User: The target is a type IV toxin-antitoxin system AbiEi family antitoxin from Actinomycetes.
Target sequence: MPELEATAAGIGAAMFGPEHAILMGVSAARLHGAIPRALAIALLAAPKQRAPLALTDRDASVRFVRRDTARLDAELMGTELGQALVTTVEQTVLDLTRRPDLGETAVDVPAAVRALYPRCDAHRLTELATEQRMRATLQRVIAMVGEQ
Starting minibinder: MIEISLEFLFKAFAFAIKNGDEKLLEKIKEFLDLISTGSMSGEEEEKFKEFEDIIRKKIEEDEKR

Modelled complex:
């Protein structure tokens, strides 16, 4: 796991507990291999809103997004600091499509969605979209992937 | 406008986890909360710099073993 995302997960775990800090959006997309470059932001889903943390020694920041972290579909990934929660490919595709501008690299979102969608379980996607009231978002994913 | 070192946080977390130092993790949390809510005063900023120096020295000492 890259140093930015690993440290961001550590920050979130320290602030909110390890079960309530989840790497999401473009950060999760990068960790799933769908964005082939370093990011200027690490996105954390968290139960409380916090101001972004600017980093003195990187051209990057850590941003918090208030979410119901208990309901996010997430999996563990290994880091040098232990394990970190990262949204699954299914959750990531939905989150990227709903809020494509969160990670300040909206231009990378369509390619990331196209790369992740074939790896998603269609049943799981439908379940998550229904549970989280994202059915319109799922229709946009399907339309986006069908374009060439 | 408050900024924090990624390198320091990475090393501090790694050190705390290696040593099972829950008090260190709690102290890091306290400063992160102050920074991220905009509540850090000049006195608290000085205390953070002292804390950073102490932890860097502890890490350096551990690395010599």
């Amino acid at each position: 796991m890259p140093e930015l995302e690993a440290t961001a997960a550590g920050i979130g775990a320290a602030m909110f507990g390890p079960e309530h800090a989840i790497l999401m959006g473009v950060s999760a997309a990068r960790l799933h291999g769908a964005i082939p470059r370093a990011l200027a932001i690490a996105l954390l889903a968290a139960p409380k809103q916090r101001a972004p943390l600017a980093l003195t020694d990187r051209d990057a920041s850590v941003r918090f997004v208030r979410r119901d972290t208990a309901r996010l579909d997430a999996e563990l990934m290994g880091t040098e600091l232990g394990q970190a929660l990262v949204t699954t490919v299914e959750q990531t595709v939905l989150d990227l499509t709903r809020r494509p501008d969160l990670g300040e690299t909206a231009v990378d979102v369509p390619a990331a969605v196209r790369a992740l969608y074939p790896r998603c379980d269609a049943h799981r996607l439908t379940e998550l979209a229904t549970e989280q009231r994202m059915r319109a978002t799922l229709q946009r994913v399907i339309a986006m992937v069908g374009e060439q | 406008m408050i900024e924090i070192s990624l390198e320091f946080l990475f090393k501090a977390f790694a050190f705390a986890i290696k040593n099972g130092d829950e008090k260190l993790l709690e102290k890091i949390k306290e400063f992160l909360d102050l920074i991220s809510t905009g509540s850090m005063s000049g006195e608290e900023e000085e205390k953070f710099k002292e804390f950073e120096d102490i932890i860097r020295k502890k890490i350096e000492e551990d690395e010599k073993r």
All structures and binding changes here are computed predictions, unconfirmed by measurement.

The first step is F13→L/K29→E/S36→A. Binder F13 rests against target G10, I11, A14 and L81, K29 against A14 and M15, and S36 against R50, with a backbone hydrogen bond to A51. True or false: predicted binding changes very little from the starting design, our reference.

Reply: False; it deteriorates sharply, and no reliable bound arrangement emerges. Smaller side chains at 13 and 36 may loosen both helices' hold, but the three effects cannot be separated.

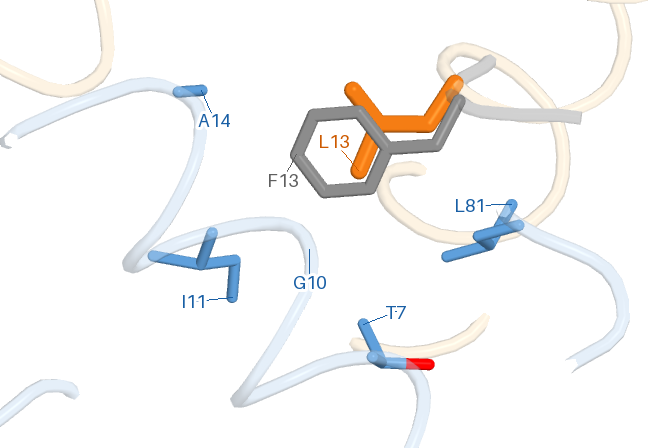
F13→L beside target T7, G10, I11, A14 and L81, with old side chains gray, new ones orange and target residues blue. Only one of the repeated predictions is pictured each time, with dashes for its possible hydrogen bonds; some don't hold up in repeat predictions, and the text doesn't count them.

User: Binder L6 nestles among target E3, L4, T7, L55 and R58, its backbone bonded to D57, while L32 meets I11 and M15. Does L6→N/L32→F leave predicted affinity intact?

Reply: No, it drops steeply, and the binder's placement becomes uncertain. Polar asparagine probably suits the leucine-lined site poorly, and phenylalanine may crowd its neighbors.

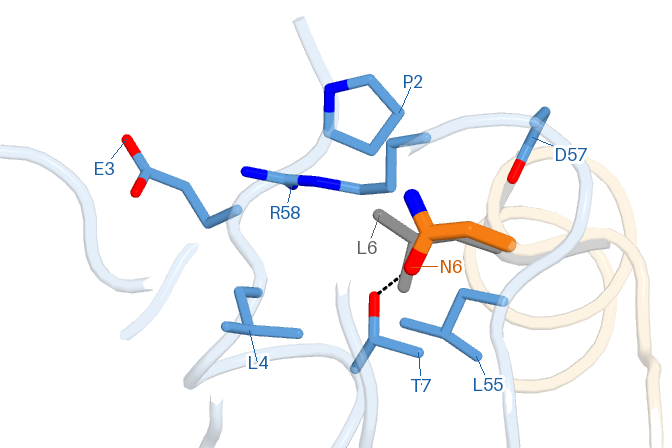
L6→N among target P2, E3, L4, T7, L55, D57 and R58.

User: Binder E3 touches target A54 and T56. S5 and the backbone of E7 hydrogen-bond to target D57, whose negative charge lies near E7's. Can E3→N/S5→Y/E7→N be regarded as beneficial?

Reply: No, it is predicted to be very detrimental, with no dependable docking. Tyrosine may be unable to replace the small serine's bond to D57.

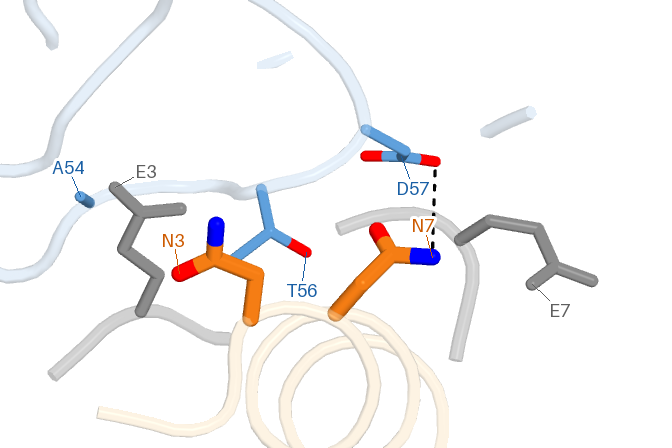
E3→N and E7→N near target A54, T56 and D57.

User: Binder L9 leans on target I11, which F13 also covers. What does L9→I/F13→W do to predicted affinity?

Reply: It reduces it greatly, leaving the complex poorly defined. Isoleucine branches nearer the backbone and tryptophan is larger, so either could spoil the fit against the target helix.

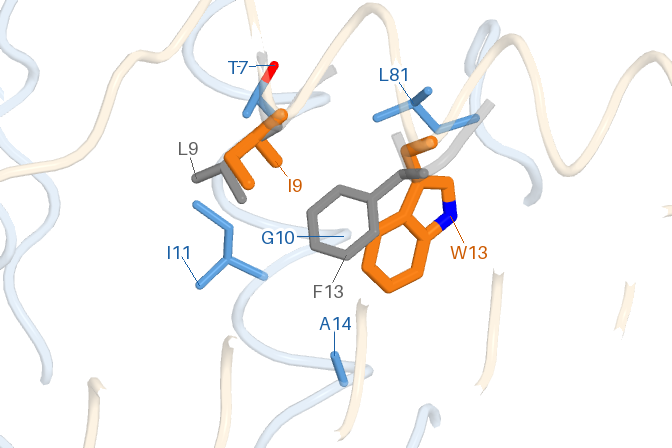
F13→W and L9→I facing target T7, G10, I11, A14 and L81.

User: Binder I4 pairs its backbone with target A54 and T56, and S5 bonds to D57. True or false: I4→Y/S5→M barely alters predicted binding.

Reply: False; it becomes far weaker, with no trustworthy placement. Methionine lacks serine's hydroxyl, and tyrosine's bulk may disturb the backbone pairing.

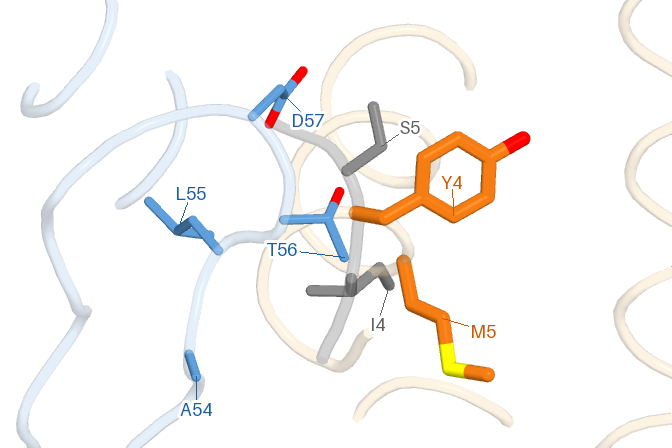
I4→Y and S5→M by target A54, L55, T56 and D57, with the variant laid onto the earlier design's pose.

User: Does E3→Q/L6→Y preserve predicted affinity? Binder E3 lies along target A54 and T56, and L6 sits between target L4, T7 and L55.

Reply: No, affinity falls heavily and the binding mode is unresolved. Glutamine keeps glutamate's shape, so I suspect the oversized tyrosine more, though neither is tested alone.

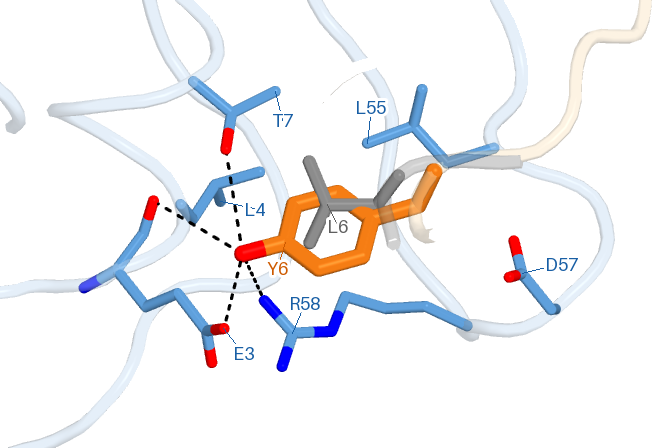
L6→Y amid target E3, L4, T7, L55, D57 and R58.

User: Binder I2 has no lasting target contact, L32 meets target I11 and M15, and D33 forms a salt bridge with R50. Is I2→Y/L32→F/D33→M expected to help?

Reply: No, it is expected to hurt badly, and no convincing complex forms. Neutral methionine cannot make that salt bridge, and phenylalanine may again be too bulky.

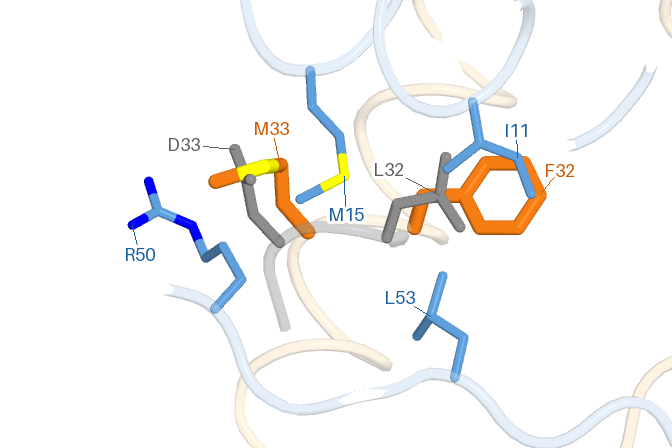
L32→F and D33→M near target I11, M15, R50 and L53.

User: Binder E3 touches target A54 and T56, E7's backbone bonds to D57, and binder A14 grazes L81. How does E3→P/E7→P/A14→R affect predicted affinity?

Reply: It lowers it drastically, and the binder finds no settled position. Proline has no backbone amide hydrogen to offer D57, a plausible cause, though the other substitutions may contribute.

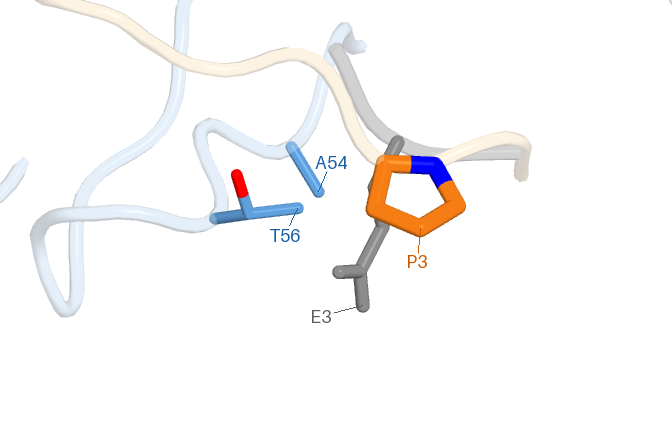
E3→P next to target A54 and T56.

User: Binder I2 makes no regular contact, and E7 bonds to target D57 despite their like charges. True or false: I2→L/E7→N makes little predicted difference.

Reply: False; binding deteriorates. L2 just brushes target A54, and N7 keeps the backbone bond. Removing repulsion would ordinarily help, so the contacts don't explain this loss. The starting design remains the reference.

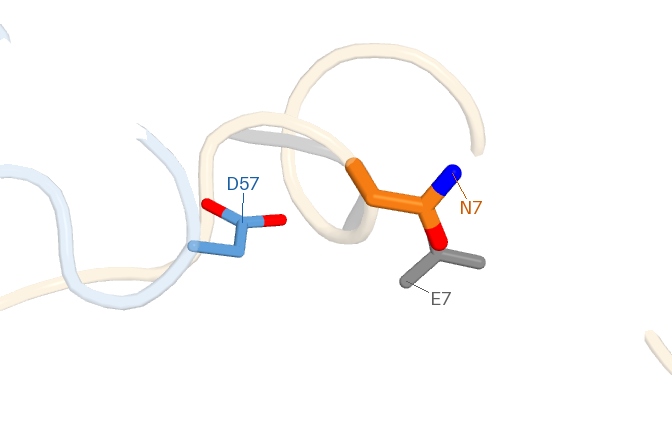
E7→N beside target D57.

User: Binder D33 pairs with target R50, while S36 touches R50 and bonds to A51's backbone. Does predicted affinity survive D33→E/S36→T?

Reply: It actually increases greatly, and this becomes the reference. E33 keeps the salt bridge. T36 keeps serine's contacts and also reaches target M15, L53 and F64. Threonine's extra methyl probably fills a hydrophobic gap, although glutamate's longer reach may share the credit.

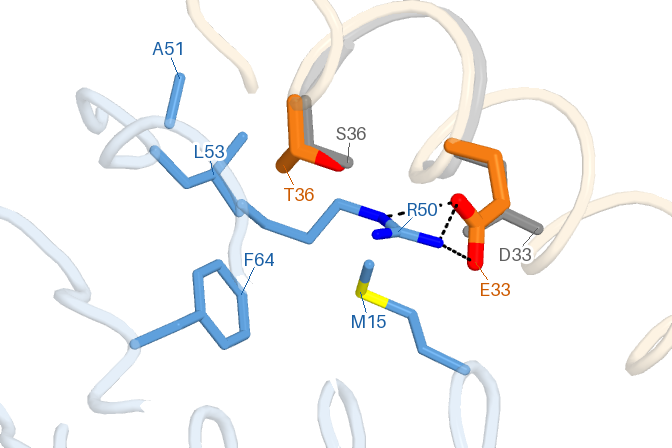
S36→T and D33→E with target M15, R50, A51, L53 and F64.

User: Binder E3 touches target A54 and T56, F10 lies against target E3, E80 and L81, and T37 against R50. Does E3→D/F10→M/T37→L benefit predicted binding?

Reply: No, it is strongly detrimental. D3 loses A54, M10 trades target E3 for A6 and T7, and L37 still touches R50. Binder I4 gains a bond to T56 and L9 reaches T7, but the E33–R50 salt bridge disappears, which may outweigh those gains.

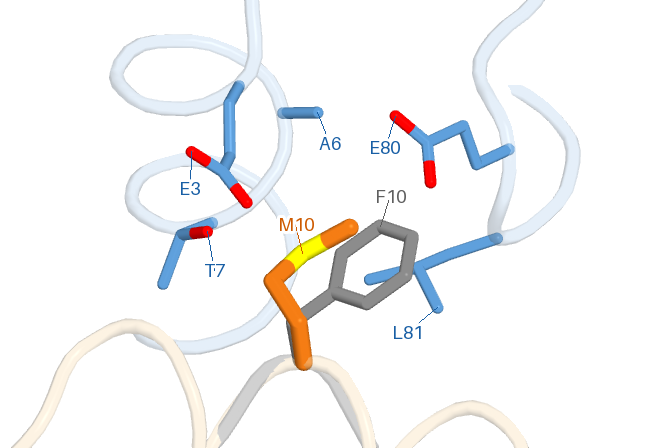
F10→M among target E3, A6, T7, E80 and L81.

User: Binder F10 and I17 both touch target L81, and T37 borders R50. What does F10→S/I17→L/T37→E do to computed affinity?

Reply: It reduces it severely. S10 only skims target E3, T7 and L81, while L17 still meets L81. E37 forms a salt bridge with R50, but E33 loses its own. The bridge thus merely moves, while serine probably leaves the ring's space empty.

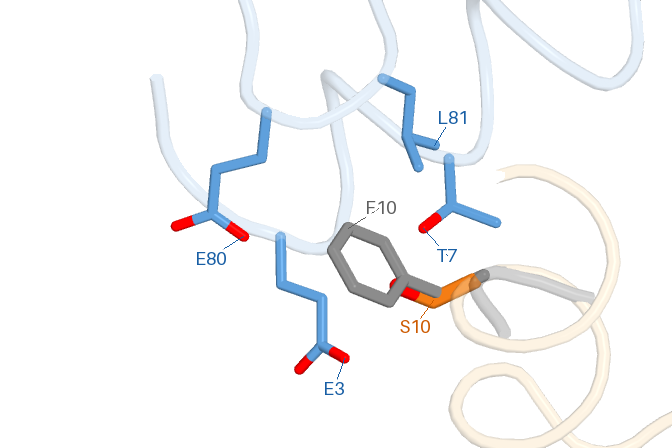
F10→S near target E3, T7, E80 and L81.

User: In this reference, binder I4 touches target L53 as well as pairing with A54 and T56, and L32 meets I11 and M15. True or false: I4→Y/L32→T hardly changes predicted binding.

Reply: False; it worsens greatly. Y4 retains only the T56 backbone bond, T32 only M15, and binder L6 slips from target E3 and R58. Tyrosine seems to disrupt the pairing, and threonine is probably too short to reach I11.

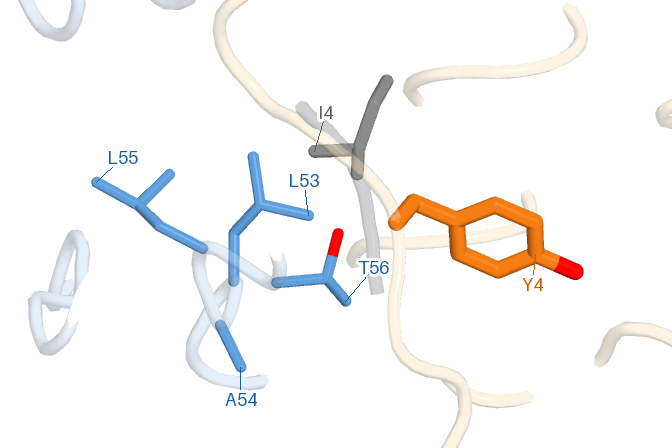
I4→Y alongside target L53, A54, L55 and T56.

User: Binder F10 contacts target E3, E80 and L81, whereas L34 and S39 have no consistent partners. Does F10→H/L34→K/S39→T leave predicted affinity intact?

Reply: It actually increases, giving a new reference. H10 touches target P2, E80 and L81 and hydrogen-bonds to T7, which binder F13 now also reaches. K34 and T39 stay off the interface. Binder L6, I17 and I35 lose touch with target E3, L81 and L53, respectively. Histidine plausibly helps by keeping a ring while adding a polar bond, but its effect is not isolated.

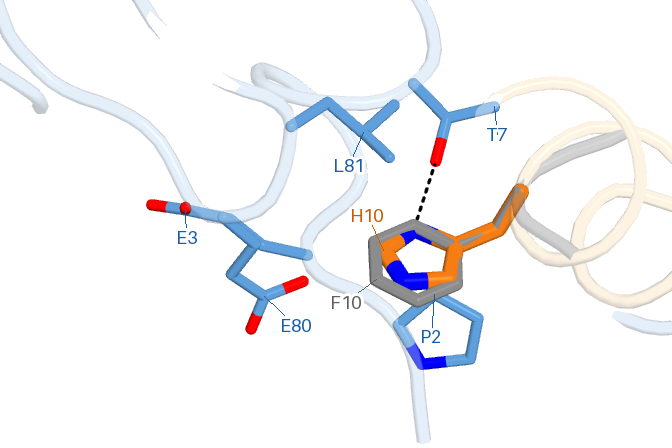
F10→H among target P2, E3, T7, E80 and L81.

User: Binder E43 and E52, in the third helix, and terminal R65 have no persistent target contacts. Can E43→K/E52→Q/R65→Q be considered beneficial?

Reply: No, it is predicted to be inconsequential, so the reference stands. The new residues also stay clear, probably explaining why their charges matter little. Contacts elsewhere shuffle: binder H10 trades target P2 and E80 for E3, L6 regains E3, I17 regains L81, and L32 loses L53.

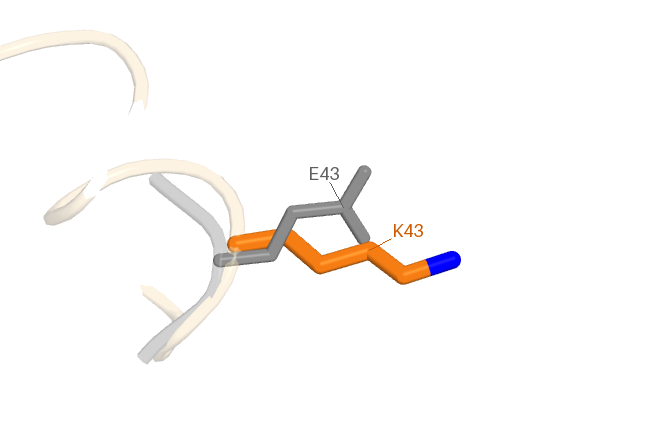
E43→K, with no target residue close enough to draw.

User: Binder I54, like R65, sits away from the interface. What does I54→E/R65→Q do to predicted affinity?

Reply: It leaves it about the same, and the reference is kept. Neither replacement reaches the target, which likely accounts for the tolerance. Binder I17 regains target L81 without evident benefit.

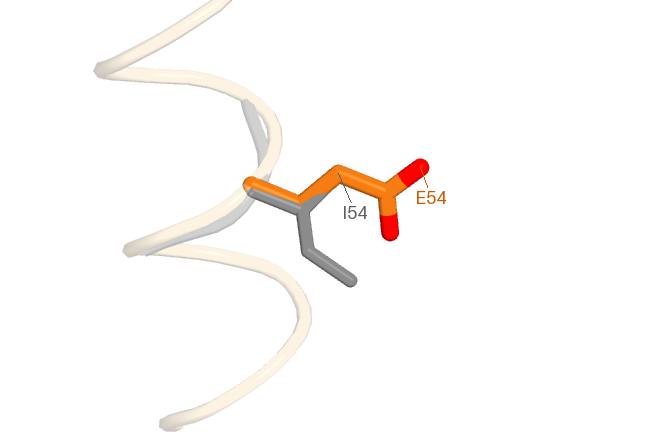
I54→E, with no target residue near enough to show.

User: Binder F13 covers target T7, G10, I11, A14 and L81, while L25 has no stable contact. True or false: F13→L/L25→W has little effect on predicted binding.

Reply: False; binding deteriorates. L13 loses target T7 and A14, although W25 reaches target A13 and A14 and binder H10 settles closer against T7. The added contacts apparently cannot replace phenylalanine's broad face, so these substitutions are not kept.

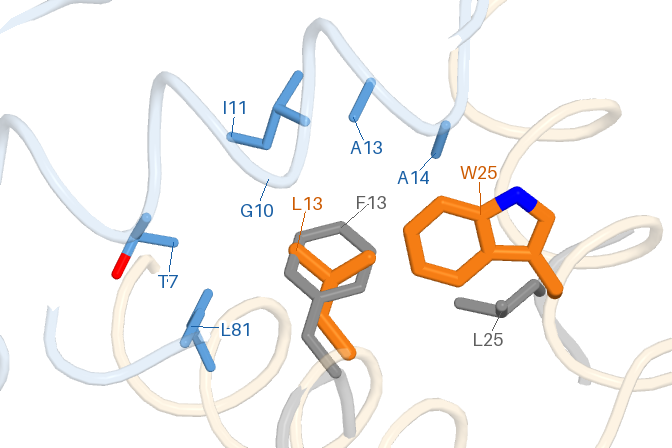
F13→L and L25→W facing target T7, G10, I11, A13, A14 and L81.

User: Which design comes out best, and what does this target want?

Reply: The best carries F10→H/D33→E/L34→K/S36→T/S39→T. It is predicted to bind far better than the start, with a confidently modelled interface.
Its sequence is: MIEISLEFLHKAFAFAIKNGDEKLLEKIKEFLEKITTGTMSGEEEEKFKEFEDIIRKKIEEDEKR

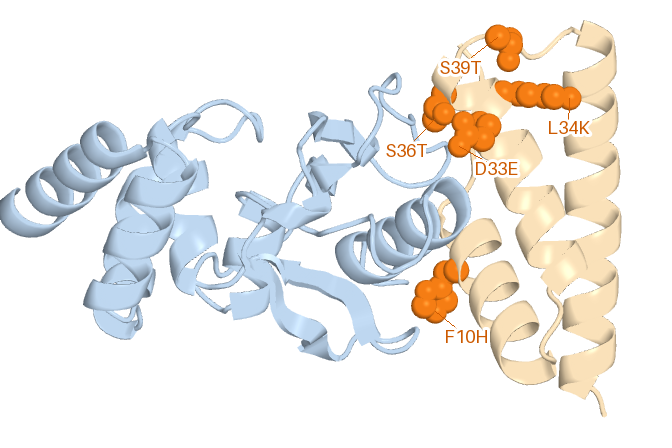
The whole final complex, with the target pale blue, the binder pale orange and side chains differing from the start as orange spheres.

The predictions favor a binder whose N-terminal segment follows target A54 to D57, with I4 pairing backbones and small, polar S5 bonding to D57. They favor medium aliphatic residues at binder 6, 9 and 32, against target L4, I11, M15 and L55, and phenylalanine at 13 over target G10 and A14. Binder 10 does best with histidine, a ring that can bond to target T7. In the second helix, they favor glutamate at 33 for target R50 and threonine at 36 for the patch formed by M15, L53 and F64.

They disfavor variants with bulky aromatics at binder 4, 5, 6 or 32, proline at 3 and 7, small polar residues at 6, 10 or 32, a resized residue at 13, or a broken E33–R50 bridge. The third-helix substitutions tried make little predicted difference. Because every step combines substitutions, these single-position preferences remain inferences.